# Substitutions in a minibinder against a bacterial nucleotidyl transferase domain

We began with a helical minibinder of 92 residues that had no reliably modelled position on its target, a bacterial polymerase nucleotidyl transferase domain-containing protein. Every structure and every change in binding here was computed rather than measured.

Target: MAIFPFDTKRLIEICRQNDVSMIGVFGSVVRGEAVEQSDIDFLVEFAKRKSLLALVKLERELSAALGRKVDVVTEAAISPYLREGILNELQVIYEAR

Starting binder: SPRERLERYRREAEEYVERLSGLVSDDDPEIREAAERRLEKLLKRFARLPSPEEAAVWIAEQLIEYARRAEDAADAFIAALAVLRFLDRYEQ

Computed backbone of the complex, before any changes:
């Protein structure tokens, strides 16, 4: 069982309300390198296309719910050179059927 | 060449901003924040690209492609603004 420095139940509720089909954590939190004020890096997939304004709003909503700054990323914002590394360390928190 | 591609992307982004500035407020704080946020995400993830030049092309290309595919004026404007902010920083 993965233990994260944030409330996953609340995160999942927000994801369901925002058409998120998958969310996983990667980066310093997963590698055990995070400090208290580190951003939490999330990779998300959406069931529907989302505007850039909607992405910023989602980040704000998650950050408020988790009490930490979050960085919501989609695959389009990841260079092809980093993609394999990020996917290899990804810990999926929620995936819609 | 990479430099010629970046110049074309700058010109294209300038055209988007010019055409859309009557439809999207260019001083809207939410628009500016979204552009900065989008650029920050790409900048955070280019550091492992093989060269600074390839990184710059990739970043500008992702942003301009987003503007081309945007379904509304705000998204196209945000992406184009991010291109211009990036290229201004890159040239320094």
């Amino acid at each position: 069982m993965a233990i994260f420095p944030f409330d996953t139940k609340r995160l999942i509720e927000i994801c369901r309300q925002n058409d998120v089909s998958m969310i996983g954590v990667f980066g310093s939190v997963v590698r055990g390198e995070a400090v208290e004020q580190s951003d939490i890096d999330f990779l998300v997939e959406f069931a529907k296309r989302k505007s850039l304004l909607a992405l910023v709003k989602l980040e704000r909503e998650l950050s408020a719910a988790l009490g930490r700054k979050v960085d919501v990323v989609t695959e389009a914002a990841i260079s092809p050179y980093l993609r394999e590394g990020i996917l290899n360390e990804l810990q999926v928190i929620y995936e819609a059927r | 060449s990479p430099r010629e591609r970046l110049e074309r992307y700058r010109r294209e982004a300038e055209e988007y901003v010019e055409r859309l500035s009557g439809l999207v407020s260019d001083d809207d704080p939410e628009i500016r924040e979204a552009a900065e946020r989008r650029l920050e995400k790409l900048l955070k993830r280019f550091a492992r690209l093989p060269s600074p030049e390839e990184a710059a092309v990739w970043i500008a290309e992702q942003l301009i492609e987003y503007a081309r595919r945007a379904e509304d004026a705000a998204d196209a404007f945000i992406a184009a603004l991010a291109v211009l902010r990036f290229l201004d920083r890159y040239e320094q």

Each step made substitutions in the baseline, meaning the best binder up to that point, and was compared with it.

1. As a result of D75W+A79I, predicted affinity fell. Both substitutions put larger, hydrophobic side chains on the binder's fourth helix. Neither design could be placed with confidence, so contacts offered no explanation, and we kept the start.

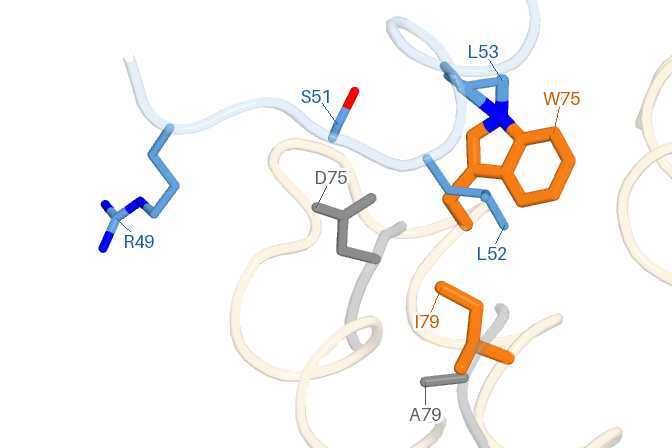
D75W+A79I, with old side chains in gray, new ones in orange, and target Arg49, Ser51, Leu52 and Leu53 in blue. Dashes in these pictures mark polar contacts in a single prediction; the text follows the consensus of the predictions, so the two can differ.

2. With D75M, what we saw was looser predicted binding. Methionine replaced a short acid with a flexible, nonpolar chain, but the binder's position remained uncertain, as did the reason for the loss.

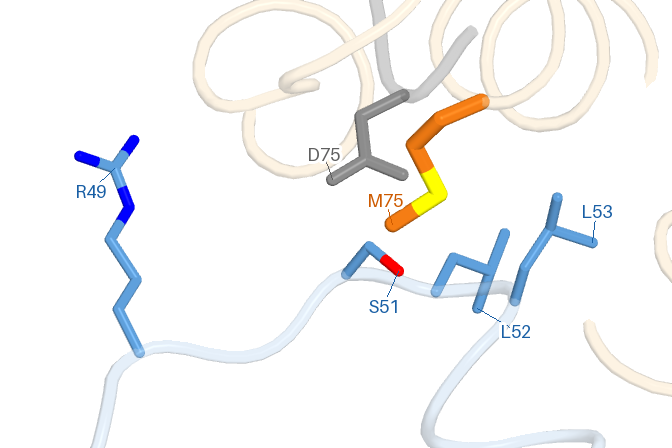
D75M with target Arg49, Ser51, Leu52 and Leu53.

3. For F46S, modelled binding improved greatly over the baseline. The binder now had a defined position, with Ser46, in the loop after its second helix, just grazing target Ser79 and Leu82. Since serine made so little contact, the benefit probably came from removing a phenyl ring that hindered the loop's fit. This became the baseline.

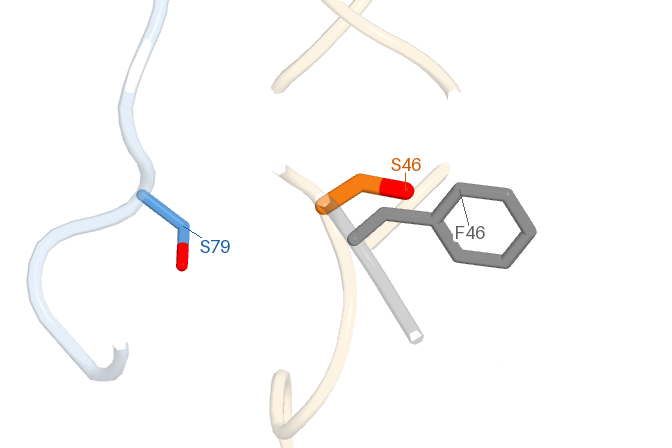
F46S with target Ser79.

4. Once W58Y was introduced, the predicted interaction weakened sharply. On the binder's third helix, Trp58 had lain against target Ala77, Ile78, Ser79 and Pro80. Tyrosine reached only Ser79, hydrogen bonding to its backbone, while binder Ala47 and Tyr66 lost their hydrogen bonds to the target. The new bond apparently could not replace the broad indole surface.

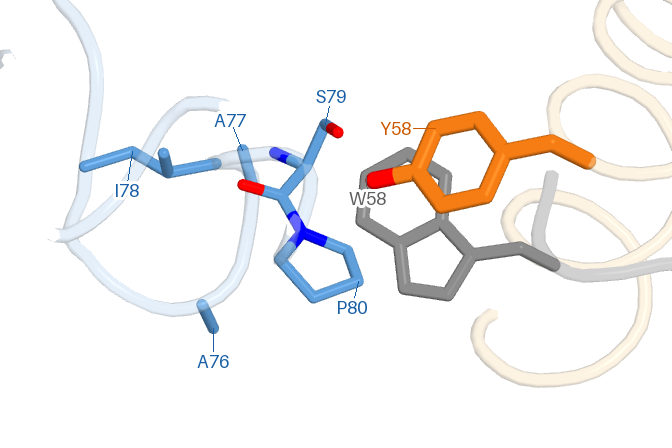
W58Y with target Ala76 through Pro80.

5. When D75R was introduced, the modelled complex was far weaker. Binder Asp75 had rested against target Ser51 and hydrogen bonded to the backbone of Leu52; with arginine, the binder had no dependable placement. A short carboxylate can accept a bond from a backbone amide, a role that long, positive arginine presumably could not fill.

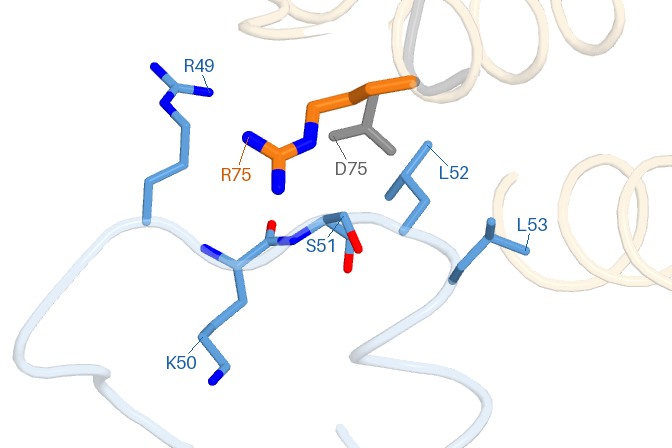
D75R laid onto the earlier design's pose, with target Arg49 through Leu53.

6. As a result of Y66R, predicted affinity rose. Like the tyrosine before it, this third-helix arginine hydrogen bonded to the backbone of target Lys50 and leaned on Leu52. It also brought a positive charge near target Arg49, which is normally unfavorable, so the contacts did not explain the gain. We carried Y66R forward alongside F46S.

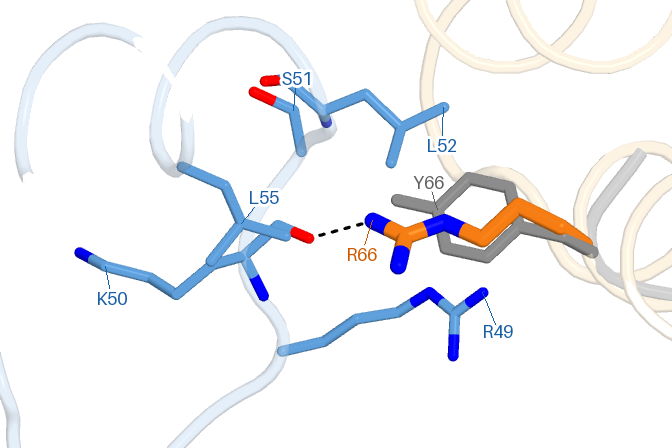
Y66R with target Arg49, Lys50 and Leu52.

7. With R48W+R66Y, we saw much looser binding in the prediction. Binder Arg48, in the loop, had touched target Tyr81 and Leu82, whereas tryptophan touched only Leu82. Next door, binder Ala47 lost its hold on target Ser79 and Leu82. Restoring Tyr66 undid the previous step, and the bulky tryptophan may have added to that cost by shifting the loop.

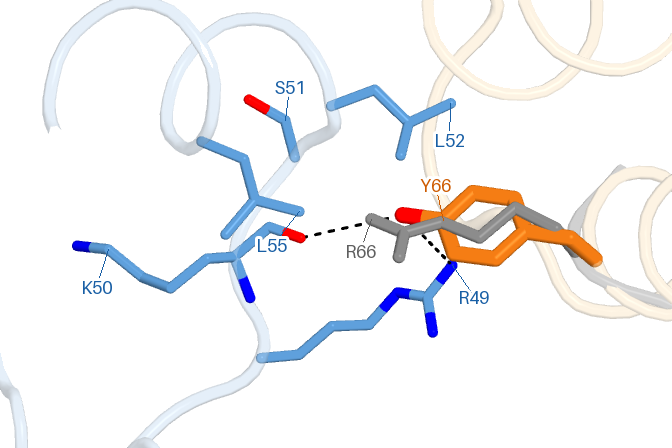
R66Y with target Arg49, Lys50 and Leu52.

8. For L49Q, computed binding deteriorated severely. Leu49, in the same binder loop, had nestled against target Ser79 and Tyr81, and the glutamine variant could not be reliably positioned. A polar amide was probably a poor replacement for a hydrophobic side chain beside that aromatic ring.

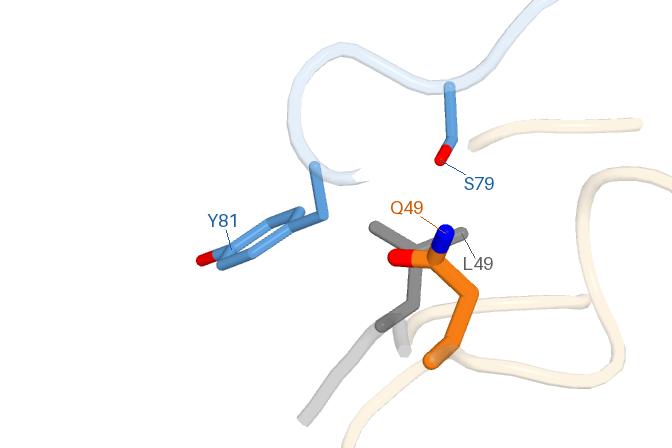
L49Q laid onto the earlier design's pose, with target Ser79 and Tyr81.

9. Once A47W+D75T was introduced, the modelled interaction weakened greatly, and the binder's placement became uncertain. Binder Ala47 had touched target Leu82 and made a backbone hydrogen bond to Ser79, while binder Asp75 had held the backbone of target Leu52. Crowding in the loop or loss of the carboxylate could have been responsible; this step could not separate them.

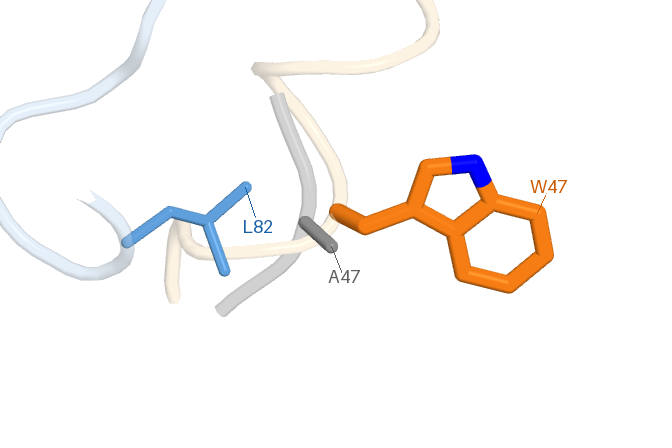
A47W laid onto the earlier design's pose, with target Leu82.

10. When R37M was introduced, the predicted complex was weaker. From the binder's second helix, Arg37 had formed salt bridges with target Glu59 and Asp71 and a hydrogen bond to the backbone of Val70. Methionine merely lay against target Val56 and Glu59, and the bridge from binder Glu30 to target Arg60 also disappeared. This acidic patch seemed to prefer a positive partner.

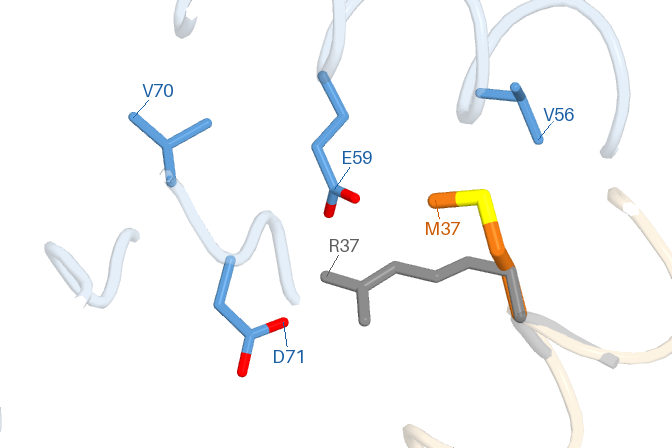
R37M with target Val56, Glu59, Val70 and Asp71.

11. As a result of R45Y, predicted affinity was essentially neither gained nor lost. Arg45, at the end of the binder's second helix, had bridged to target Asp41 and Asp71 while touching Phe26, Ala77 and Ile78. Tyrosine hydrogen bonded to Asp71, kept the backbone bonds to Ser79, and reached target Val73, Leu82 and Ile86. Wider hydrophobic contact apparently offset the lost salt bridges, and we retained arginine.

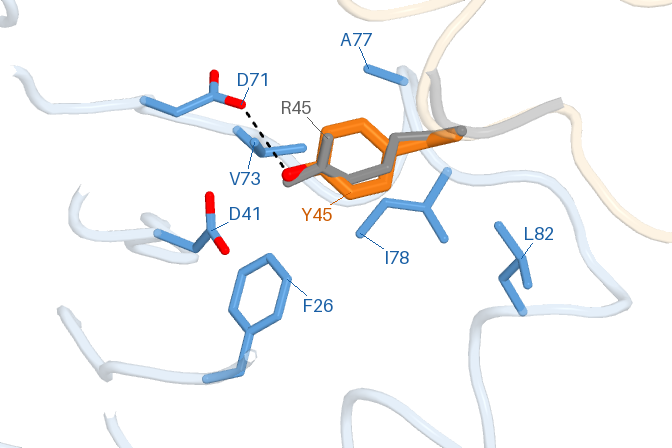
R45Y with target Phe26, Asp41, Asp71, Val73, Ile78 and Leu82.

12. With A34M, we saw far looser modelled binding. Ala34, on the binder's second helix, had only brushed target Leu53 and Val56, yet methionine left no trustworthy pose. Alanine's light contact may have marked a spot with little room for a long side chain.

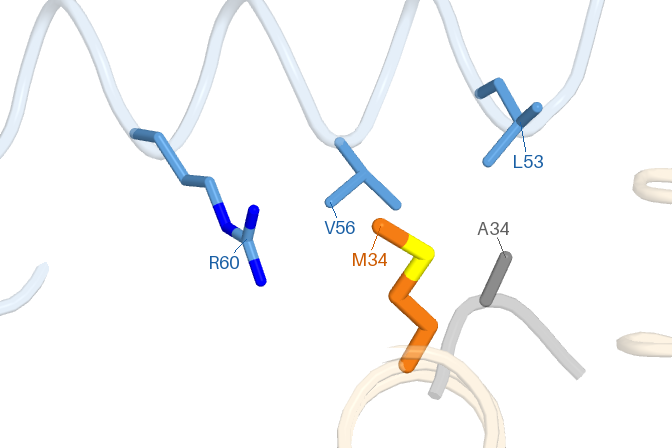
A34M laid onto the earlier design's pose, with target Leu53, Val56 and Arg60.

13. For P50K, predicted binding stayed about level with the baseline. Pro50 in the binder's loop had rested on target Tyr81, which lysine scarcely reached. Neither that contact nor proline's rigidity seemed essential, though the baseline kept its proline.

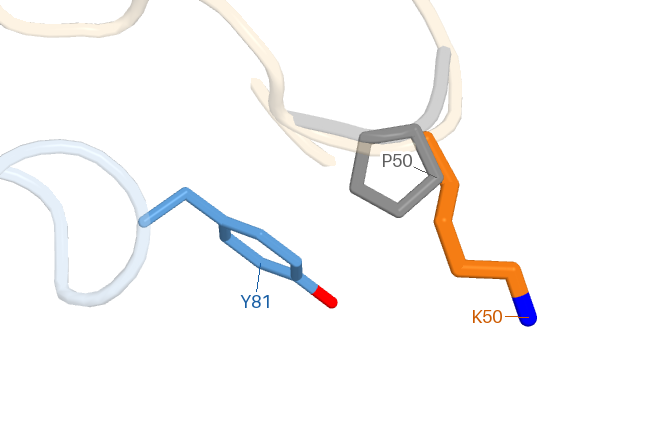
P50K with target Tyr81.

14. Once E71Q was introduced, the computed interaction persisted almost unaltered. In the loop before the binder's fourth helix, glutamate and glutamine both lay against target Arg49, suggesting that the negative charge contributed little. We did not carry the substitution forward.

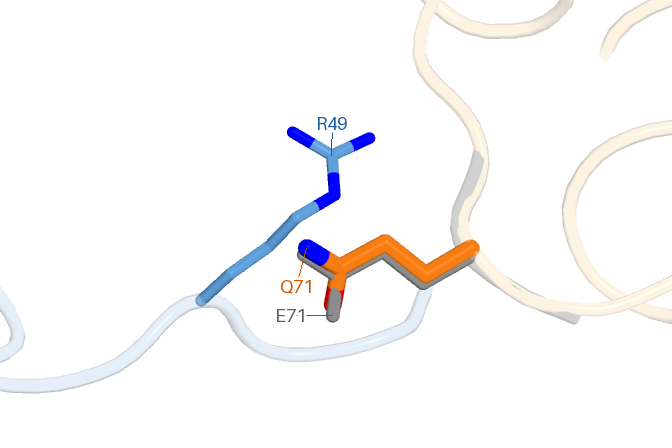
E71Q with target Arg49.

15. When R45F was introduced, the modelled complex was hardly different in strength. Phenylalanine met the same hydrophobic target residues as tyrosine had and kept the backbone-to-backbone bond with target Ser79, but made no bond to Asp71. Nonpolar contact again seemed able to stand in for charge pairing, and binder Arg45 stayed.

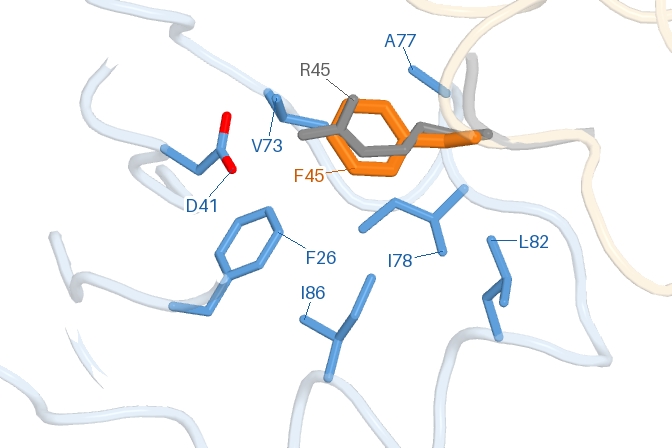
R45F with target Phe26, Val73, Ile78, Leu82 and Ile86.

16. As a result of A47G+R48G, predicted affinity increased. Binder Gly47 kept the backbone bond to target Ser79 but gave up alanine's contact with Leu82, and binder Gly48 only skimmed target Tyr81 and Leu82. Elsewhere, binder Lys41 gained contact with target Val73, while binder Arg37 lost its bonds to target Val70 and Asp71. These changes, mostly losses, did not explain the improvement; perhaps glycine's backbone freedom eased strain in the loop. The pair entered the baseline together, with neither earning separate credit.

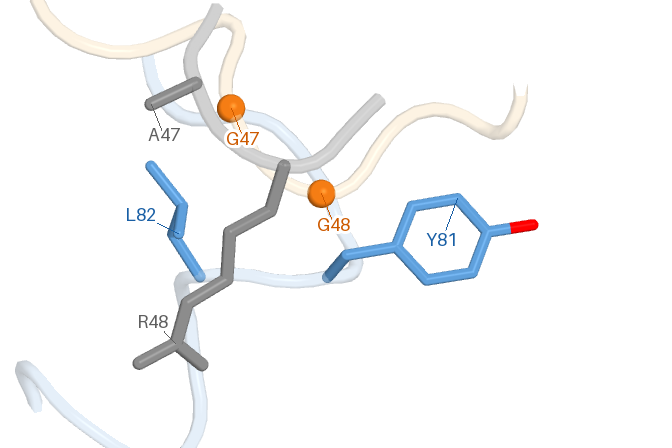
A47G+R48G with target Tyr81 and Leu82.

17. With A34K, we saw much looser predicted binding. Lysine replaced the small binder side chain facing target Leu53 and Val56, and the binder could no longer be placed with confidence. Because uncharged methionine had done the same, size was a likelier cause than charge alone.

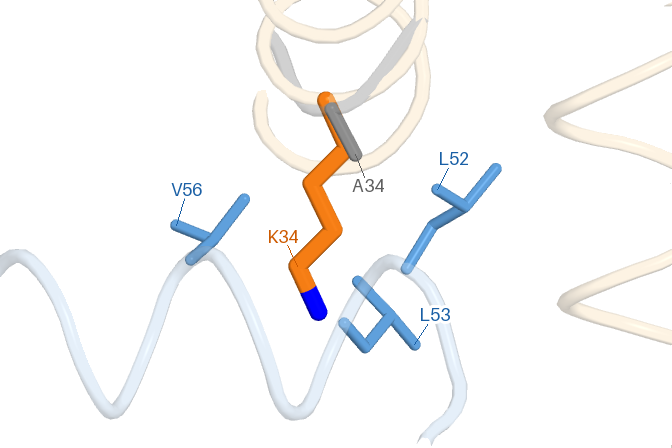
A34K laid onto the earlier design's pose, with target Leu52, Leu53 and Val56.

The best design overall came from step 16. It carried F46S+A47G+R48G+Y66R, had a confidently modelled interface, and was predicted to bind far better than the start.

Final binder: SPRERLERYRREAEEYVERLSGLVSDDDPEIREAAERRLEKLLKRSGGLPSPEEAAVWIAEQLIERARRAEDAADAFIAALAVLRFLDRYEQ

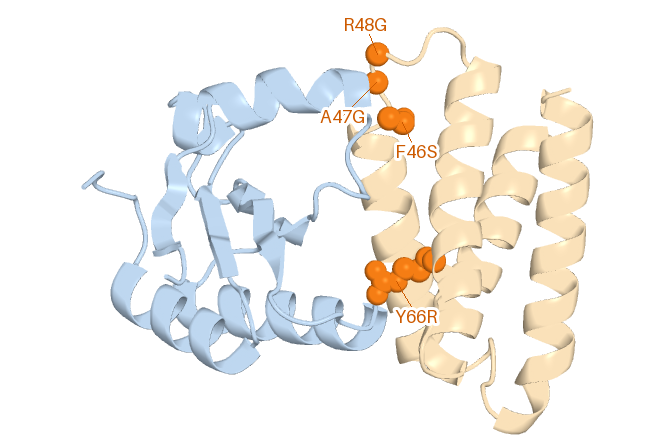
The whole final complex, with the target in pale blue, the binder in pale orange, and side chains that differ from the start as orange spheres.

So what did this target want? Along the binder's second helix, the predictions favored complementary charges. Binder Arg37, Lys41, Lys44 and Arg45 met the acidic patch of target Asp41, Glu59 and Asp71, while binder Glu30 and Glu33 paired with target Arg60. Of these binder positions, only 37 and 45 were varied: the first preferred arginine to methionine, and the second accepted arginine, tyrosine or phenylalanine.

Against the target stretch from Ala77 to Leu82, the predictions favored the binder's broad Trp58, its hydrophobic Leu49, and small residues at positions 46 to 48, with backbone hydrogen bonds to target Ser79. Around target Lys50 to Leu52, they favored binder Arg66 and Asp75, both bonding to the target's backbone. They argued against giving the binder a long side chain at 34, large aromatics at 46 to 48, a polar residue at 49, a smaller ring at 58, or any of the tested replacements for Asp75.